# Nanobody substitutions against a Bacteroidales heavy-metal-associated domain-containing protein

Target sequence: MKTVNLKVKNMKCMGCVNSIQNSLTGMNGINDVKIDLTNQTVTLTYESDNALEDVFSKLKDIGYPAEKL

Starting nanobody, numbered sequentially along the chain: QVQLQESGGGLVQAGESLRLSCAASGGTLSIYSMGWFRQAPGKEREFVASITVDGSTTYAMDFVKGRFTISRDNSKNTLYLQMNSLKPEDTAVYYCAALVRVRDGSSIYTRFYWGQGTQVTVSS

A model of the two together, with the target as the first chain:
């Protein structure tokens, strides 16, 4: 299990938090999703590099492109 | 733990207004970003509007803009949603939400606290 911190610059309100959390929760190989709206960060654990790539693709698709910190 | 209770829902005709209230117990709303979500039968819960801790900034979805106004009264520990020009499409259970920043060791993250919901039914 690896941990990553992501920056999501266009996450601005609780609506954004809800969308991101619902989209990432339950993704195969993704665990322990934690969001900090104040710092605009998403922290998660992932089982494989492919699972992490799926996170980046999902976030882009729902309008919340992320950068690895 | 803060507990949230909505009130003010009911049955109204299209074009009418309602004001929803959300009262807090076990904590104060003044330290939370607050918001409203709604869930129509068979649909996912959707964001409606939110307001920052200090009340300086509000966010609202386009489908309610100009019709719904979110506000807070920290002296009464209460969040409001003024809903004007109601449409049958607004029929849903409306949920109050608080966004809480929690510390778990060195980790800081955001958690939702949800109310019980209040039914709003708008007939044509």
């Amino acid at each position: 299990m690896k941990t990553v911190n992501l920056k999501v610059k266009n996450m601005k309100c609780m609506g954004c938090v809800n969308s991101i959390q619902n989209s990432l929760t339950g993704m195969n190989g993704i665990n322990d999703v934690k969001i900090d709206l104040t710092n605009q960060t998403v922290t998660l654990t992932y089982e494989s590099d492919n699972a992490l790539e799926d996170v980046f693709s999902k976030l882009k698709d729902i309008g919340y492109p992320a950068e690895k910190l | 733990q803060v507990q949230l209770q909505e009130s003010g829902g009911g049955l109204v005709q299209a074009g009418e207004s309602l004001r929803l209230s959300c009262a807090a117990s076990g904590g104060t709303l003044s330290i939370y970003s607050m918001g409203w979500f709604r869930q129509a039968p068979g649909k996912e819960r959707e964001f409606v509007a939110s307001i920052t801790v200090d009340g300086s900034t509000t966010y609202a979805m386009d489908f309610v803009k100009g019709r719904f106004t979110i506000s807070r009264d920290n002296s009464k520990n209460t969040l409001y949603l003024q809903m004007n020009s109601l449409k049958p499409e607004d029929t849903a259970v409306y949920y109050c939400a608080a966004l809480v920043r929690v510390r778990d060791g060195s980790s800081i993250y955001t958690r939702f606290y949800w109310g019980q919901g209040t039914q709003v039914t708008v007939s044509s």

All structures and binding effects here are model predictions, and experiments might show otherwise.

## Around target Met14 and the Lys34–Asp36 strand

Applied to the starting nanobody, the first working design, G35V/Y109P is predicted to strongly disfavor binding. Binder Gly35 grazes target Met14 and binder Tyr109 rests on target Lys34, but the variant has no reliable pose. Valine may crowd the methionine, or proline may distort CDR3 where it pairs with the target strand.

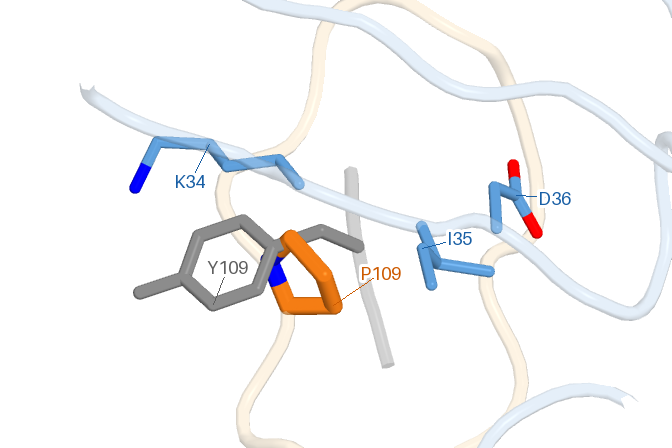
Y109P overlaid on the earlier pose near target Lys34, Ile35 and Asp36, with the old side chain gray, the new one orange and target residues blue. The close-ups each come from a single predicted structure, whose polar contacts are dashed; the description keeps to bonds found in a majority of the models.

When L99Y/I108T is modeled, the complex is greatly destabilized. Binder Leu99 lies against target Met14 and Leu37, while binder Ile108 only brushes target Asp36. The variant cannot be placed with confidence, possibly because tyrosine is too bulky for leucine's hydrophobic site.

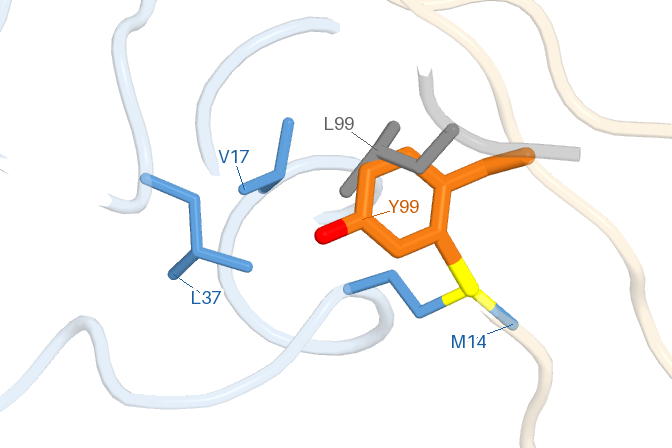
L99Y with target Met14, Val17 and Leu37.

With Y59A/I108N, predicted binding is essentially flat, and the working design stands. Binder Ala59 still touches target Cys13, and Asn108 engages target Asp36 as little as isoleucine does. Binder Phe47 loses contact with target Met14 at no evident cost.

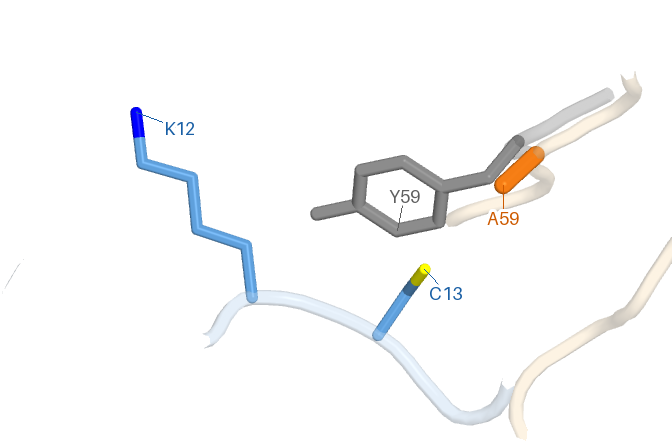
Y59A with target Lys12 and Cys13.

G35S/S50R strongly disfavors binding in the model and leaves the pose uncertain. Binder Gly35 and Ser50 both border target Met14, where a long, charged arginine would plausibly find neither room nor a partner.

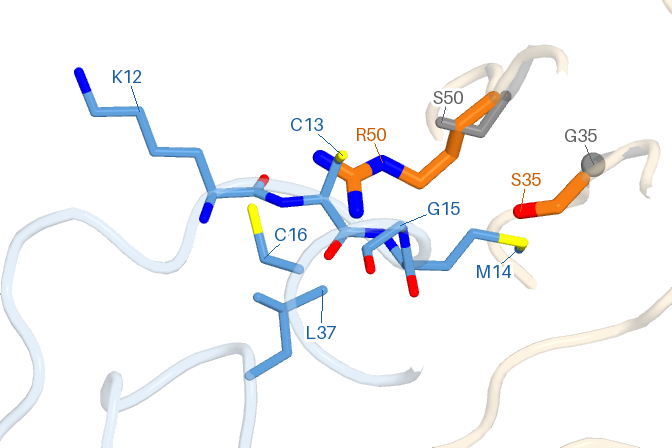
S50R and G35S overlaid on the earlier pose near target Cys13, Met14 and Gly15.

Modeling R111P/F112L greatly destabilizes the complex, and no dependable pose emerges. Binder Arg111 has no persistent target contact, but Phe112 covers Met14, Val17 and Asn18 on the target helix. Losing that ring could matter, as could constraining the neighboring backbone with proline.

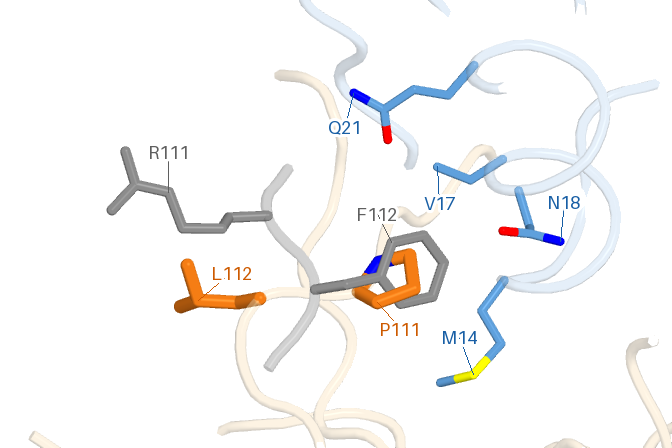
F112L and R111P overlaid on the earlier pose near target Met14, Val17 and Asn18.

## CDR1, CDR2 and the target helix

With S33E/I108S, predicted binding rises, and this variant becomes the working design. Where binder Ser33 only grazes target Met14, Glu33 lies against Cys13 and Met14 and hydrogen-bonds to the Met14 backbone. A carboxylate suits the exposed backbone amides typical of a helix start. Binder Ser108 also replaces a marginal hydrophobic contact with a hydrogen bond to target Asp36, so either substitution could contribute.

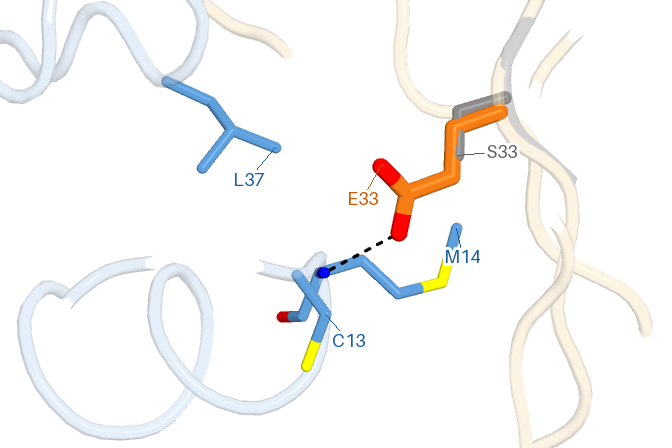
S33E with target Cys13, Met14 and Leu37.

Applied to the new working design, S50D/F112Y is predicted to strongly disfavor binding, with no credible pose. Binder Ser50 and Phe112 both touch target Met14. Adding a charge and a hydroxyl around this nonpolar side chain may carry a desolvation cost.

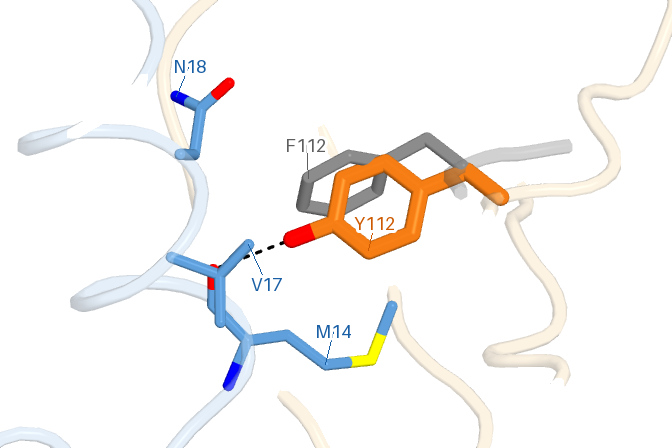
F112Y with target Met14, Val17 and Asn18.

When S50R/L99I is modeled, the complex is greatly destabilized and its arrangement is unresolved. Arginine again replaces the small binder serine beside target Met14. Isoleucine keeps position 99 hydrophobic, but its branching could alter the fit against target Met14 and Leu37.

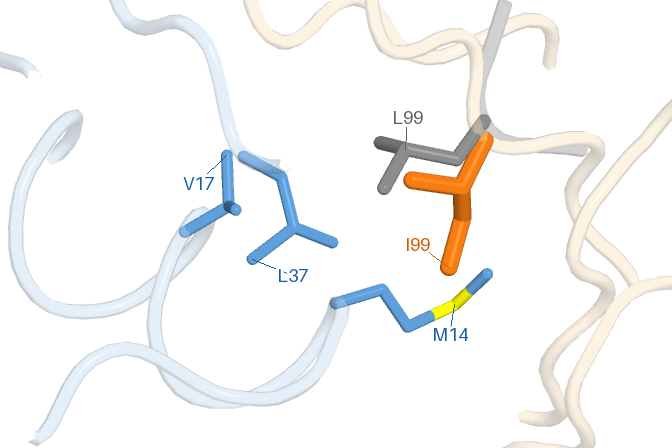
L99I overlaid on the earlier pose near target Met14, Val17 and Leu37.

M34R/Y59F leaves predicted binding about level and is not carried forward. Binder residue 34 remains marginal to target Met14, and Phe59 keeps tyrosine's contacts with target Lys12 and Cys13. The hydroxyl appears dispensable in this background.

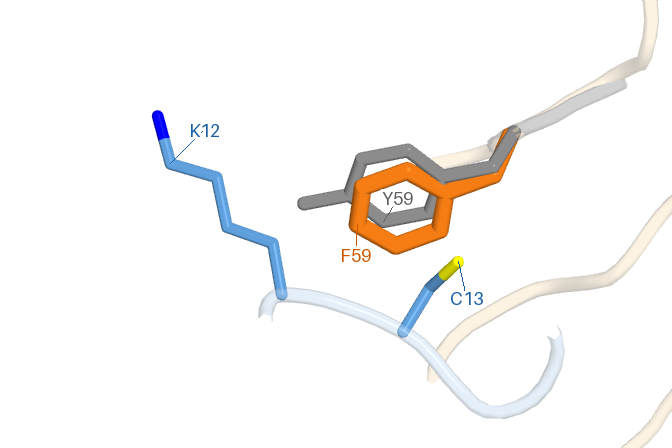
Y59F with target Lys12 and Cys13.

L99I/F112Y strongly disfavors binding in the model, giving no trustworthy pose. Binder Leu99 and Phe112 together cover target Met14, Val17, Asn18 and Leu37. Both replacements are conservative, which suggests that at least one position needs a precise fit.

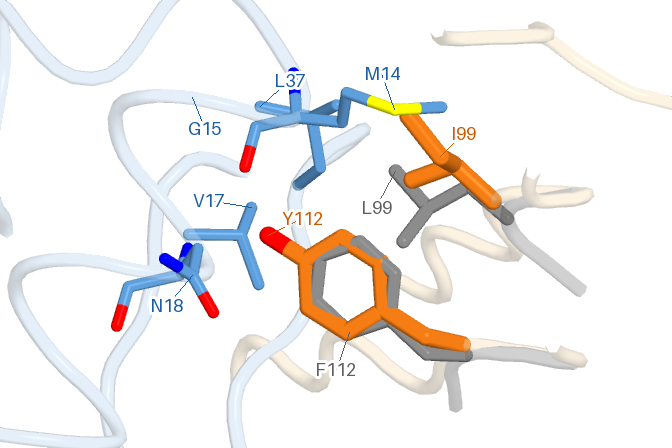
F112Y and L99I overlaid on the earlier pose near target Met14, Val17, Asn18 and Leu37.

## CDR3 along the target strand

When E33S/Y109W is modeled, the complex is about as stable, and the working design is retained. Binder Ser33 gives up glutamate's hydrogen bond and close contacts at target Cys13 and Met14, while Trp109 rests on target Lys34 as tyrosine does. Binder Thr110 also loses its bond to the target Leu37 backbone. Either these losses matter little or tryptophan offsets them.

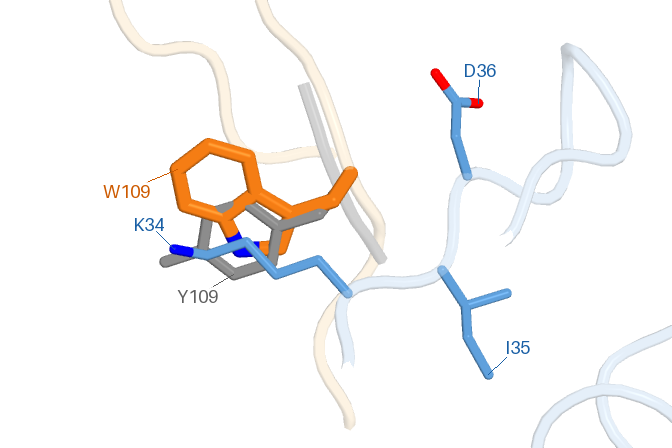
Y109W with target Lys34, Ile35 and Asp36.

With R101E/F112W, predicted binding falls sharply and the pose becomes unreliable. Binder Arg101 forms a salt bridge with target Asp36 and touches Thr38, so glutamate would bring like charges together. Tryptophan may also be too large for the place binder Phe112 occupies on the helix.

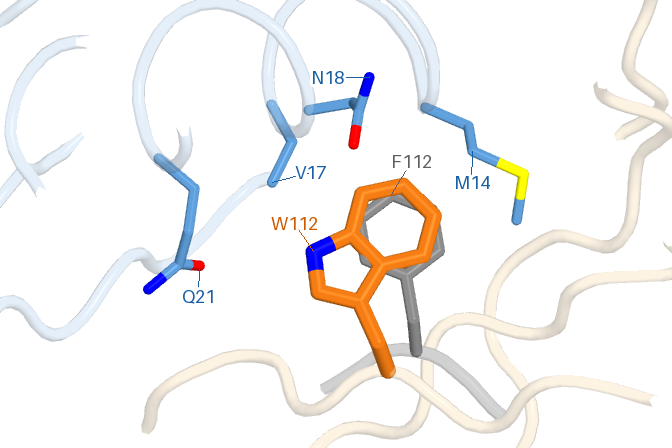
F112W with target Met14, Val17 and Asn18.

L29S/T110N is predicted to favor binding and becomes the working design. Binder residue 29 has no lasting target contact in either form. Binder Asn110 keeps the main-chain pairing with target Ile35 and the hydrogen bond to the Leu37 backbone, but lacks threonine's additional bond to the Ile35 backbone. The contacts do not explain the gain.

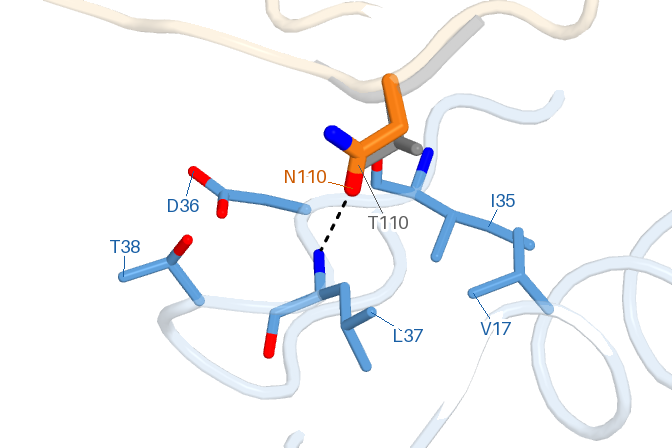
T110N with target Ile35, Asp36 and Leu37.

Modeling G35E/N110S greatly destabilizes the complex and yields no convincing pose. Glutamate adds bulk and charge at binder position 35, beside target Met14. Serine could in principle keep the main-chain pairing of binder Asn110 with target Ile35, but might miss the Leu37 backbone.

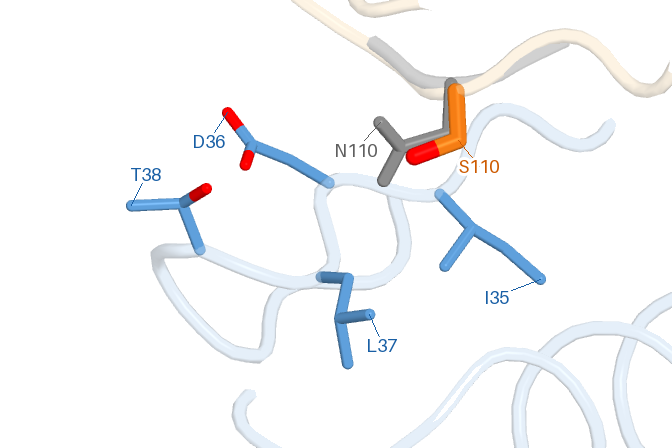
N110S overlaid on the earlier pose near target Ile35, Asp36 and Leu37.

## The surface over target Met14 and Leu37

With Y32N/E33M, predicted binding drops. Binder Tyr32 rests on target Leu37, whereas Asn32 only skims Thr38. Binder Met33 touches target Met14 and Leu37 but loses the Cys13 contact and the backbone hydrogen bond. Binder Phe47 and Leu99 also disengage from Met14, suggesting a looser enclosure.

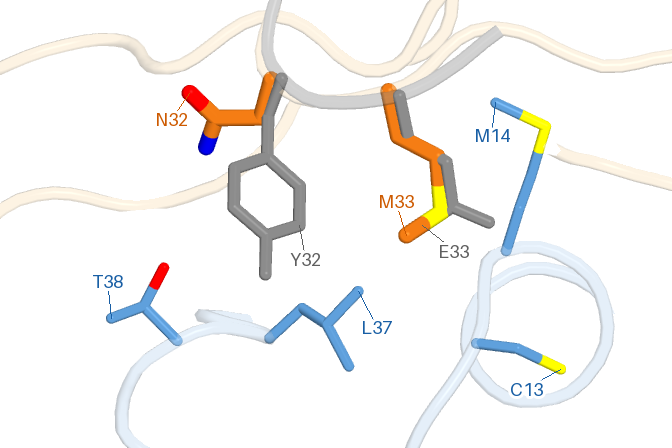
E33M and Y32N with target Cys13, Met14, Leu37 and Thr38.

M34A/F112L disfavors binding in the model. Binder residue 34 stays peripheral, while Leu112 keeps target Met14 and Asn18 but no longer reaches Val17. Binder Trp114 gains contact with Asn18, and Ser108 loses its bond to target Asp36. The penalty is milder than with R111P/F112L, hinting that proline contributes there, although the backgrounds differ.

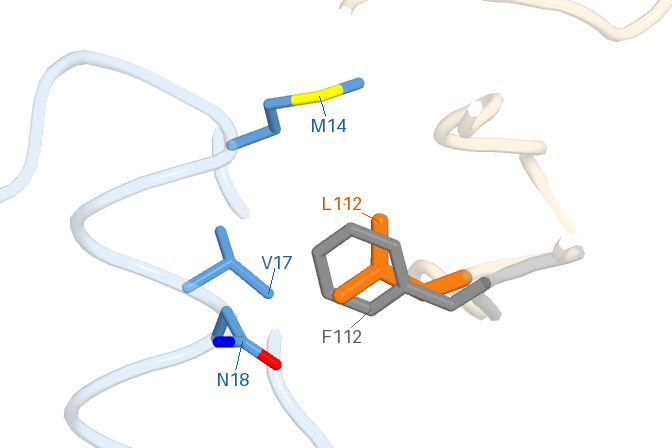
F112L with target Met14, Val17 and Asn18.

When E33Y/F112I is modeled, the complex is greatly destabilized. Binder Tyr33 touches target Met14 and Leu37 without glutamate's hydrogen bond, and Ile112 keeps Val17 and Asn18 but loses Met14. Binder Tyr32 and Tyr59 part from target Leu37 and Lys12, respectively. A new salt bridge from binder Asp104 to target Lys34 and a contact from binder Trp114 to target Asn18 apparently fail to compensate.

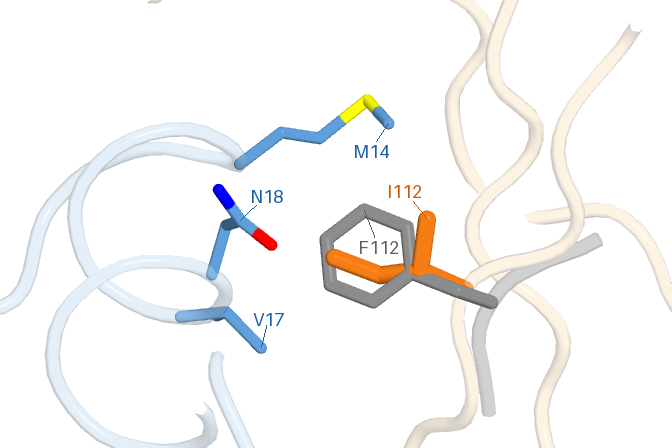
F112I with target Met14, Val17 and Asn18.

With G35L/S50I, predicted binding falls steeply, and the variant has no well-defined pose. Both substitutions add hydrophobic bulk where binder Gly35 and Ser50 border target Met14. With the earlier polar and charged replacements, this points to limited space.

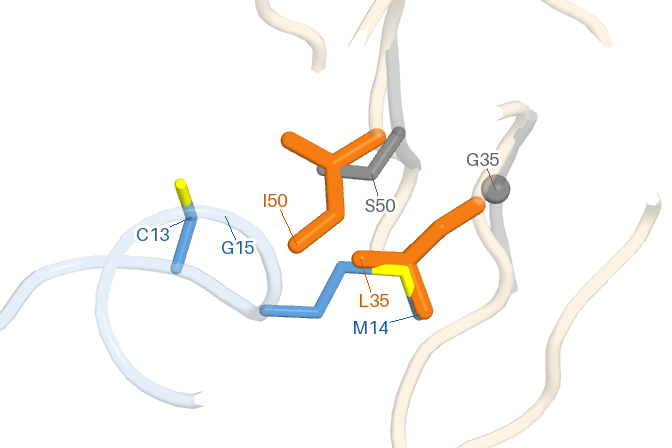
S50I and G35L overlaid on the earlier pose near target Cys13, Met14 and Gly15.

L99Q/Y109H is predicted to strongly disfavor binding. Binder Leu99 spans target Met14, Val17 and Leu37, whereas Gln99 keeps only Met14 and Val17. Binder His109 still meets target Lys34. A polar amide in the hydrophobic cluster is a plausible cause, though histidine's effect is not isolated.

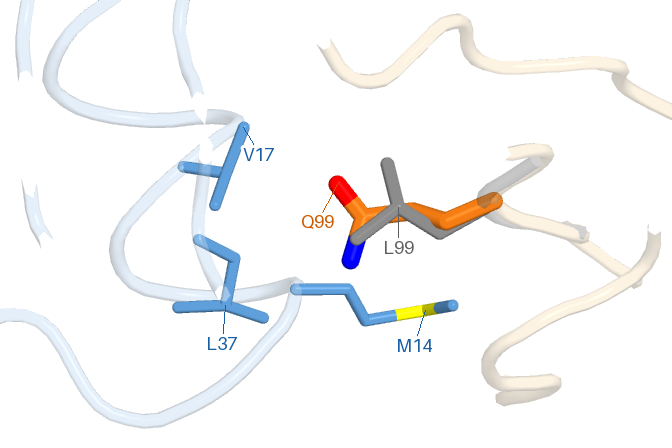
L99Q with target Met14, Val17 and Leu37.

## The interface as a whole

The best design carries L29S/S33E/I108S/T110N. It has a confidently modeled interface and is predicted to bind far better than the starting nanobody.

Final sequence: QVQLQESGGGLVQAGESLRLSCAASGGTSSIYEMGWFRQAPGKEREFVASITVDGSTTYAMDFVKGRFTISRDNSKNTLYLQMNSLKPEDTAVYYCAALVRVRDGSSSYNRFYWGQGTQVTVSS

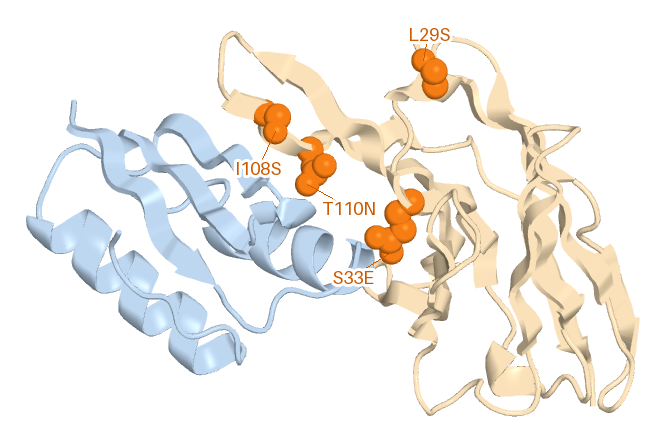
The final complex, with the target pale blue, the binder pale orange and side chains that differ from the start as orange spheres.

The predictions favor a close-fitting enclosure for target Met14, formed by binder Glu33, Phe37, Phe47, Ser50, Ala97, Leu99 and Phe112. Leucine at 99 and phenylalanine at 112 also cover target Val17, and every variant replacing either is predicted to bind worse. The same holds for Gly35 and Ser50, which seem to need to stay small. Because substitutions come in pairs, these individual preferences are inferences.

Along the target strand, the models favor polar binder residues: Ser108 bonding to Asp36, Asn110 to the Ile35 and Leu37 backbone, and Arg101, in the best design, to Thr38. Aromatic binder residues sit at the rim, with Tyr109 on target Lys34 and Tyr32 on target Leu37. Glu33 offers a backbone hydrogen bond at the helix start but is not shown to be essential, and binder positions 34 and 59 appear tolerant. The predictions argue against added bulk or buried charge at 35 and 50, reshaped side chains at 99 and 112, proline beside the strand pairing, and an acidic residue at 101 facing target Asp36.